The target is the ferredoxin subunit of a non-heme iron oxygenase from Alphaproteobacteria: MSRTGHVELWITVATQSKLAPGQILGLRIGDRHIAIYNVDGEYFATNNVCTHAFALLHEGYLDGHVIECPLHGGCFDIRNGEGLGAPIIHDLKTYETRIVGDDIQIRLPSE

The starting binder is an antibody Fv: VH: EVQLVESGGGLVQPGGSLRLSCAASGFTYDNYQDHWVRQAPGKGLEWVAATKPASGYITYADSVKGRFTISADTSKNTAYLQMNSLRAEDTAVYYCARLVLDEGILRMYWGQGTLVTVSS VL: DIQMTQSPSSLSASVGDRVTITCRASQSIEDFVAWYQQKPGKAPKLLIYSADTLESGVPSRFSGSRSGTDFTLTISSLQPEDFATYYCQQLLGSHTFGQGTKVEIK

Structure prediction before any mutation:
Amino acid sequence: MSRTGHVELWITVATQSKLAPGQILGLRIGDRHIAIYNVDGEYFATNNVCTHAFALLHEGYLDGHVIECPLHGGCFDIRNGEGLGAPIIHDLKTYETRIVGDDIQIRLPSE
Amino acid sequence: EVQLVESGGGLVQPGGSLRLSCAASGFTYDNYQDHWVRQAPGKGLEWVAATKPASGYITYADSVKGRFTISADTSKNTAYLQMNSLRAEDTAVYYCARLVLDEGILRMYWGQGTLVTVSS
Amino acid sequence: DIQMTQSPSSLSASVGDRVTITCRASQSIEDFVAWYQQKPGKAPKLLIYSADTLESGVPSRFSGSRSGTDFTLTISSLQPEDFATYYCQQLLGSHTFGQGTKVEIK
């Protein structure tokens, strides 16, 4: 992608009815693997691969804003991607979310 | 250009020991696991062991647990496989491989392999 | 745990043929599958990652696809340098390889 061709893109990833509270949706957009979380009607988005165990976070355990990797128990805060102690060394990338009508949308990074 | 170079293979008698080394160069990503994968003559690829050097996490295939020890020295960008109590069925080409997580994408890079022969 | 069942174990083909090799995962792994080419005496060479993405420098006659837990490597027009053994690998958690497919000259 050209540096002069950067645009911010909001992409619809699901409708609200397809992602109930406490559920996590894993999906691929282009080369990106993304997890979408519903926490009591608020939506969050991170990369879907746990940075330690290389397991899928959408198959993990969501408790509040904490996602626990299903394989080795590493935890992240889904609001900012911060690893929450051992064994996590590398944080998650996060994406902005919004609701437009019934649509859950995420913003792809510029570039 | 990324590169992985194995060394330390050779001929060893059953019950013996051997230490393999894997020197990495050219990698710019710090989120990775080092792996050993082996291939017996005429057979397919068999995963042996992995470590995540940053955290010290280690895992082994059942066939080598208790006999093999994987380790890494991040200051030398080198992984090791200590093989003890070797058996004839451990005869194989041993590849080191590095699994890199980059922007949510997993990709594995391979060395050229080193031959271990366990024979009387 | 996750098994990768690769088929066929071998095939015979002529230069110019379309070749299809499949792997089936025993459970969902999304698209975290790699495909490798291996020639005798050489290390495996990465062809495809993320099930369908061509590694840099790999000829465009190679392609990969996914349908659920079924993964396919296709060589659209087989070339003399493509006679080799091919492996799939799932990349999540504990890694597993398919059994391999030897592509031989007919």

The prefixes H: and L: mark the antibody's heavy and light chains, each numbered sequentially. Residues without a prefix belong to the target, so H33 is a target histidine and H:Q33 is a heavy-chain glutamine. All structures and binding outcomes here are computational estimates, and none has been measured.

The site centres on a loop that presents hydrophobic V49, F54 and L56 alongside polar T51 and H52. One flank includes R28, D31, R32, H33 and N47, while other loops supply H72, I89, H90 and K93. In the starting design, H:L99, H:L101 and H:L106 of CDR-H3 gather around F54, and CDR-H1 and CDR-H2 hydrogen bond to T51 and H52. The light chain covers H33 and L56 and pairs acidic side chains with R28. Each variant is made from the running best and compared with it, beginning with this design.

The first variant combines H:L101V, L:E30Y and L:L92I, and is predicted to weaken binding greatly. In the parent, H:L101 rests against V49, T51 and F54, L:E30 against L56 and H58, and L:L92 against L56. Valine and isoleucine branch closer to the backbone than leucine does, and tyrosine adds a bulky ring, so any of them might disturb the fit. The variant cannot be placed reliably on the target, which leaves the cause open.

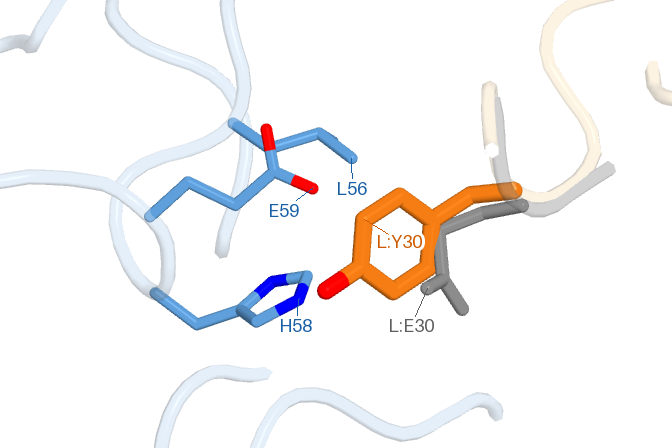
L:E30Y is shown with the variant laid onto the earlier design's pose, with the old side chain gray, the new one orange, and target L56, H58 and E59 blue. The close-ups each come from a single predicted structure, whose polar contacts are dashed; only those that persist from model to model count as bonds in the text.

Next, H:S55N, H:G104L and L:G93M give a large predicted loss. Originally H:S55 hydrogen bonds to H52, the backbone of H:G104 bonds to H33, and L:G93 grazes A53, F54 and L71. Glycine fits tight spaces and allows unusual backbone angles, so large replacements may crowd the interface or reshape a loop. With no dependable model of the new complex, this remains conjecture.

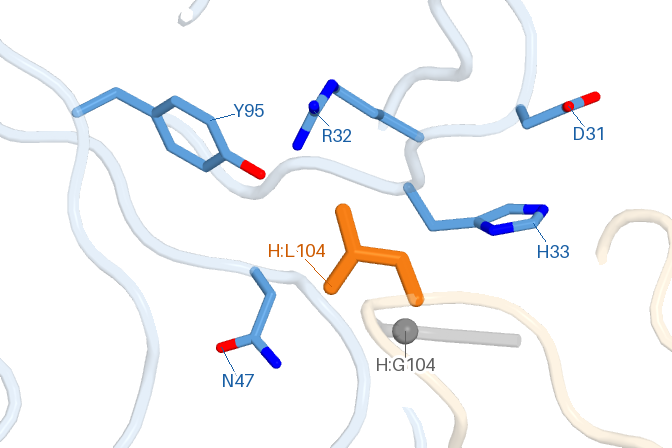
H:G104L is shown near target D31, R32, H33, N47 and Y95.

The variant carrying H:D30S, H:S55V and H:L101N is inferior by the score. H:N101 still touches F54 but gives up V49 and T51, and H:V55 trades the hydrogen bond to H52 for contact with I89. H:N31 also loses its packing against F54. In return, the backbone of H:S30 bonds to H90, and H:E103 reaches N47 and K93. These additions apparently fail to repay what is lost on the central loop.

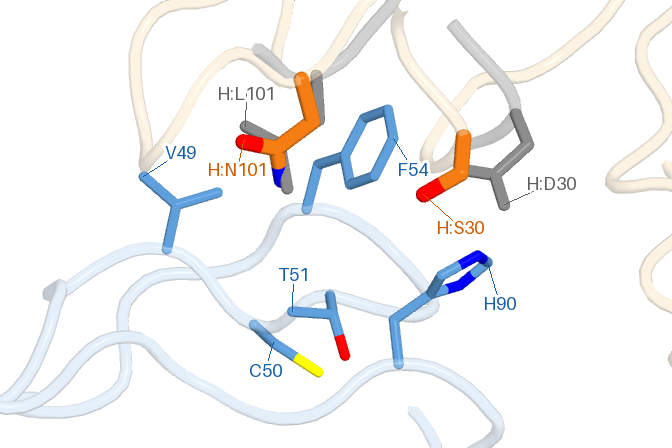
H:L101N and H:D30S are shown with target V49, C50, T51, F54 and H90.

The single mutation H:G104S is predicted to strengthen binding. This CDR-H3 position keeps its backbone hydrogen bond to H33, while the new hydroxyl bonds to the backbone of H33 and the serine nestles against H33 and N47. Serine seems small enough to fit here while satisfying an exposed main-chain group, something a leucine side chain cannot do. This variant becomes the running best.

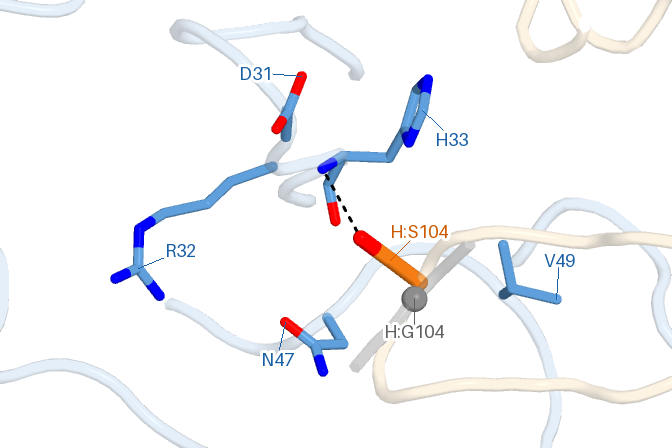
H:G104S is shown among target D31, R32, H33, N47 and V49.

Adding H:Y57K, H:L101M and H:S104N brings a large predicted loss. The mutations remove a CDR-H2 tyrosine that lies against H52 and H72 and hydrogen bonds to H72, put a more flexible chain beside V49, T51 and F54, and enlarge the residue next to H33. No trustworthy bound structure emerges, so the damage cannot be traced to a particular contact.

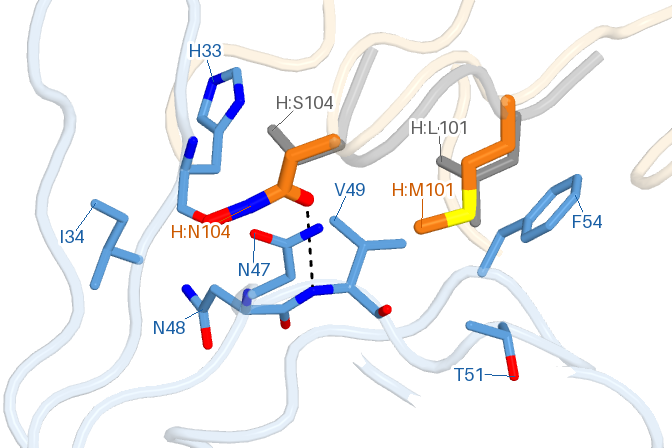
H:S104N and H:L101M are shown with target H33, I34, N47, N48, V49, T51 and F54.

Pairing the reversion H:S104G with L:F32A is far inferior by the score. The reversion surrenders the serine's contacts, and alanine removes a CDR-L1 ring that spans H33, V49 and L56. The variant's placement is uncertain. Since the starting design has a defined interface with glycine at H:104, the missing ring probably contributes to the loss.

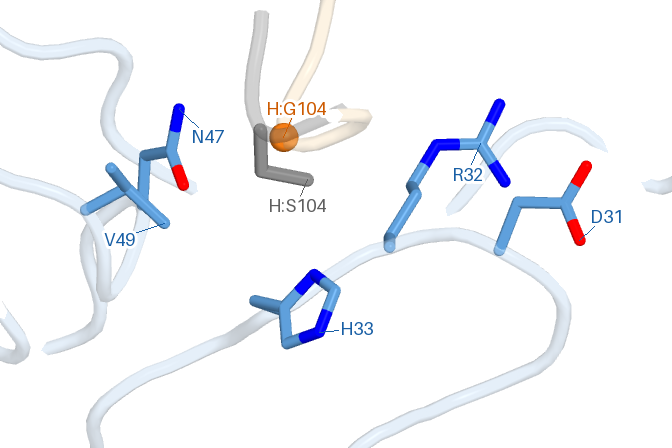
H:S104G is shown beside target D31, R32, H33, N47 and V49.

Together, H:A54G, H:L99K and H:S104G are predicted to weaken binding. H:G54 now only brushes I89, and H:G104 retains just its backbone bond to H33. H:K99 still lies against F54, but brings a charge into a hydrophobic cluster. The hydrogen bonds from H:S55 to H52 and from H:Y57 to H72 disappear, although H:K52 gains contact with I89 and L:G93 forms a main-chain bond with F54. The reversion is already expected to cost something, so the share of the other mutations is unclear.

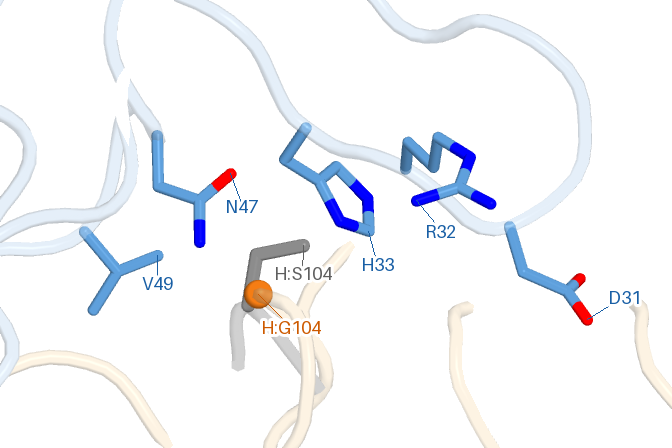
This variant's H:S104G is shown with target D31, R32, H33, N47 and V49.

A large predicted loss follows from H:Y32K with L:F32V. The short valine no longer reaches V49 and only skims H33 and L56. In CDR-H1, H:Y32 has marginal contact with F54, and the lysine replacing it finds no lasting partner. H:Y57 also loses its hydrogen bond to H72. Uncovering the patch beneath the phenylalanine is a likely cause, though the heavy-chain mutation may add to it.

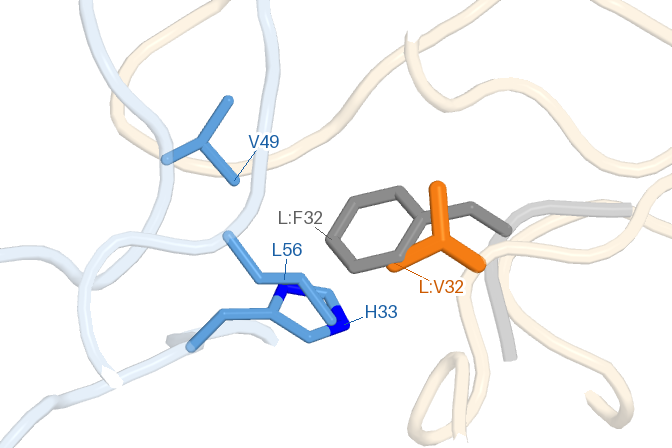
L:F32V is shown facing target H33, V49 and L56.

On its own, L:D31A is inferior by the score. The aspartate in CDR-L1 forms a salt bridge with R28 and a hydrogen bond with H33, whereas alanine merely touches R28. Further away, the H:E103 salt bridge to R32 is lost, as is the packing of H:A54 on I89 and H:S104 on N47. The carboxylate appears to matter both for complementing the arginine and for keeping the antibody seated.

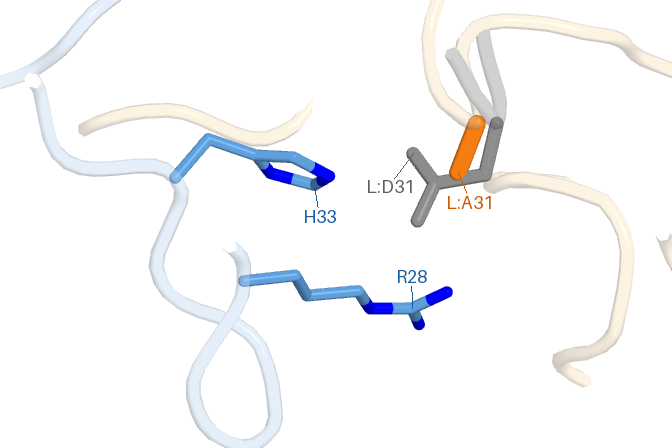
L:D31A is shown next to target R28 and H33.

L:F32L, also tested alone, is predicted to weaken binding. Leucine maintains contact with H33 and L56 but loses V49, and a new contact between L:L92 and A55 does not make up the difference. This variant isolates the position and suggests that hydrophobicity is insufficient here. The length and flat face of phenylalanine seem necessary to cover the whole patch.

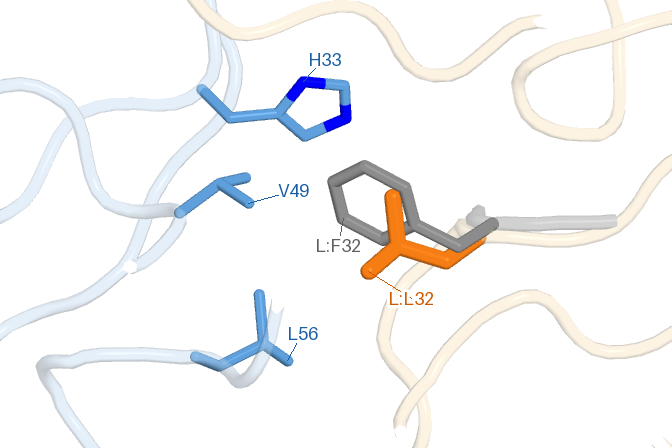
L:F32L is shown against target H33, V49 and L56.

With H:Y32M and L:F32N, the result is a predicted loss. L:N32 keeps only a faint contact with L56, and H:M32 has no persistent contact with the target. H:Y57 picks up A53 but loses its hydrogen bond to H72, while the H:D30 bond to H90 and the H:A54 contact with I89 also go. A small polar amide is plausibly a poor cover for this surface. The contacts do not explain why this pair fares less badly than H:Y32K with L:F32V.

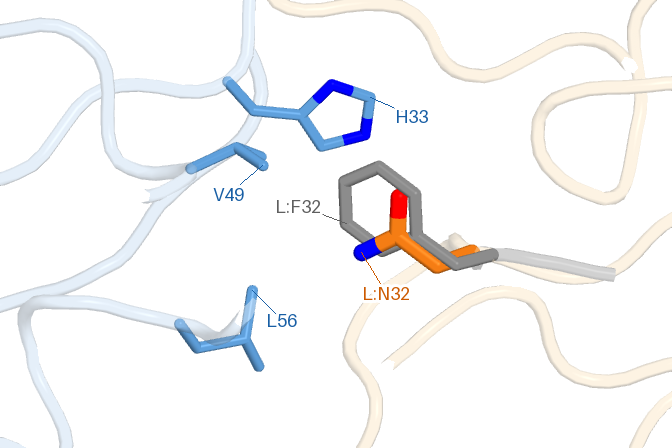
L:F32N is shown with target H33, V49 and L56.

The combination of H:Q33I and H:A54E yields a predicted gain. H:I33 lies against F54 as the glutamine does, but offers the ring a wholly nonpolar surface. In CDR-H2, H:E54 keeps alanine's contact with I89 and extends to H90, touching it and forming a hydrogen bond, while H:D30 loses its hydrogen bonding to that histidine. Either a better match to F54 or the new partner for H90 could account for the gain. Both mutations join H:G104S in the running best.

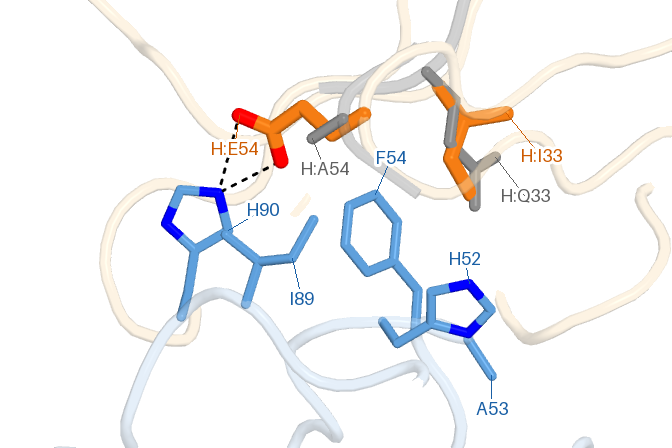
H:Q33I and H:A54E are shown with target H52, A53, F54, I89 and H90.

Introducing H:L106Q and L:F32M is predicted to weaken binding sharply. Glutamine puts a polar group where H:L106 meets F54, and methionine replaces the rigid ring over H33, V49 and L56 with a flexible chain. Both hydrophobic patches may suffer at once, but the modelled complex is too uncertain to show the new contacts.

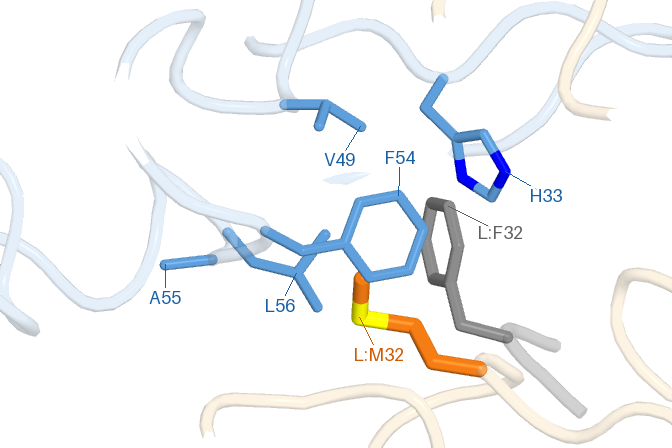
L:F32M is shown near target H33, V49, F54, A55 and L56.

H:Y32E together with L:F32L proves far inferior by the score. Here L:L32 holds only L56, and H:E32, like the tyrosine, scarcely reaches F54. L:D31 stops packing against R28, and L:E30 comes close to the similarly charged E59. H:K52 shifts its hydrogen bond from the backbone of T51 to that of H52, and the H:D30 backbone bonds to H90. The loss exceeds that of L:F32L alone, which may implicate H:Y32E, although the parent design also differs.

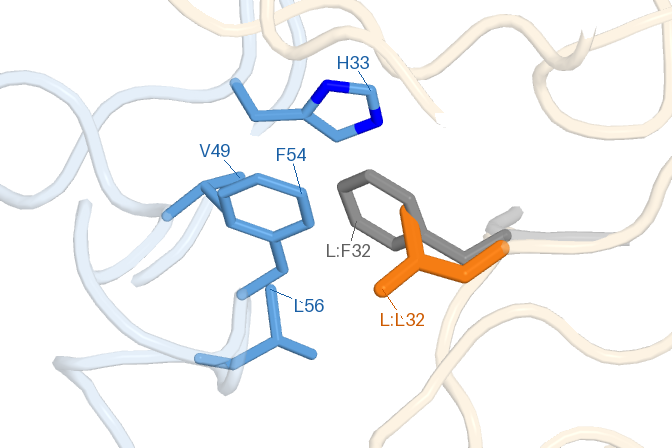
L:F32L is shown alongside target H33, V49, F54 and L56.

The variant with H:E103D, L:T53R and L:H95T is superior by the score. In CDR-H3, the shorter H:D103 preserves the salt bridge to R32, adds another to K93, and hydrogen bonds to N47 through both backbone and side chain. In CDR-L2, L:R53 gives up threonine's hydrogen bond to R28 and sits near that like charge, but gains a salt bridge to the target's D31 and a bond to the backbone of G30. Neither residue at L:95 engages the target consistently. The richer polar network probably outweighs the repulsion, though no mutation is isolated. All three are carried forward.

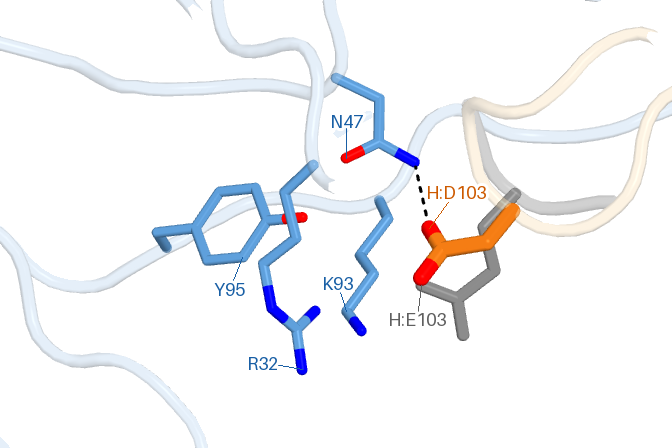
H:E103D is shown among target R32, N47, K93 and Y95.

The overall best design carries H:Q33I, H:A54E, H:E103D, H:G104S, L:T53R and L:H95T. Its interface is modelled with confidence, and it is far superior to the starting design by the score.

Its sequence is: VH: EVQLVESGGGLVQPGGSLRLSCAASGFTYDNYIDHWVRQAPGKGLEWVAATKPESGYITYADSVKGRFTISADTSKNTAYLQMNSLRAEDTAVYYCARLVLDDSILRMYWGQGTLVTVSS VL: DIQMTQSPSSLSASVGDRVTITCRASQSIEDFVAWYQQKPGKAPKLLIYSADRLESGVPSRFSGSRSGTDFTLTISSLQPEDFATYYCQQLLGSTTFGQGTKVEIK

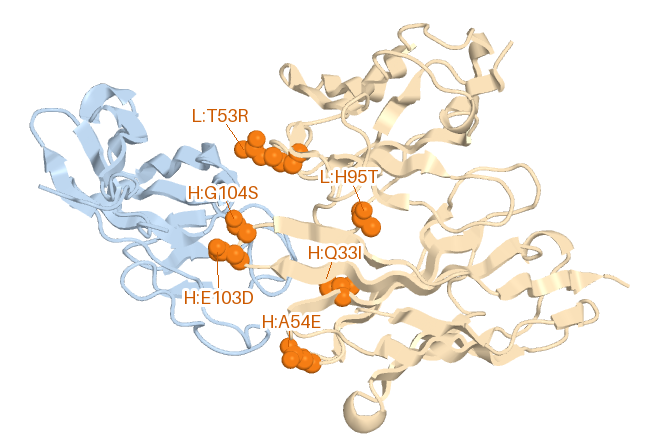
The whole final complex is shown with the target pale blue, the binder pale orange, and the side chains that differ from the start as orange spheres.

Against this target, the predictions favor a closely fitted hydrophobic centre. F54 is surrounded by leucines at H:99, H:101 and H:106 and an isoleucine at H:33, although these positions are tested only in combinations. The evidence is clearest at L:32, where phenylalanine spans H33, V49 and L56, and every variant that replaces it gives a predicted loss.

Around that centre, they favor polar side chains of suitable length and charge. Single mutations support serine at H:104, beside the H33 backbone, and aspartate at L:31, opposite R28. Combined mutations support aspartate at H:103 between R32 and K93, glutamate at H:54 facing H90, and arginine at L:53 facing the target's D31. The best design also retains H:S55 and H:Y57 against H52 and H72.

The predictions argue against giving up the ring at L:32 or the charge at L:31. More tentatively, they discourage side chains larger than serine at H:104, and polar or differently shaped substitutes for the CDR-H3 leucines. New hydrogen bonds and salt bridges at the rim accompany predicted gains when the central packing stays intact.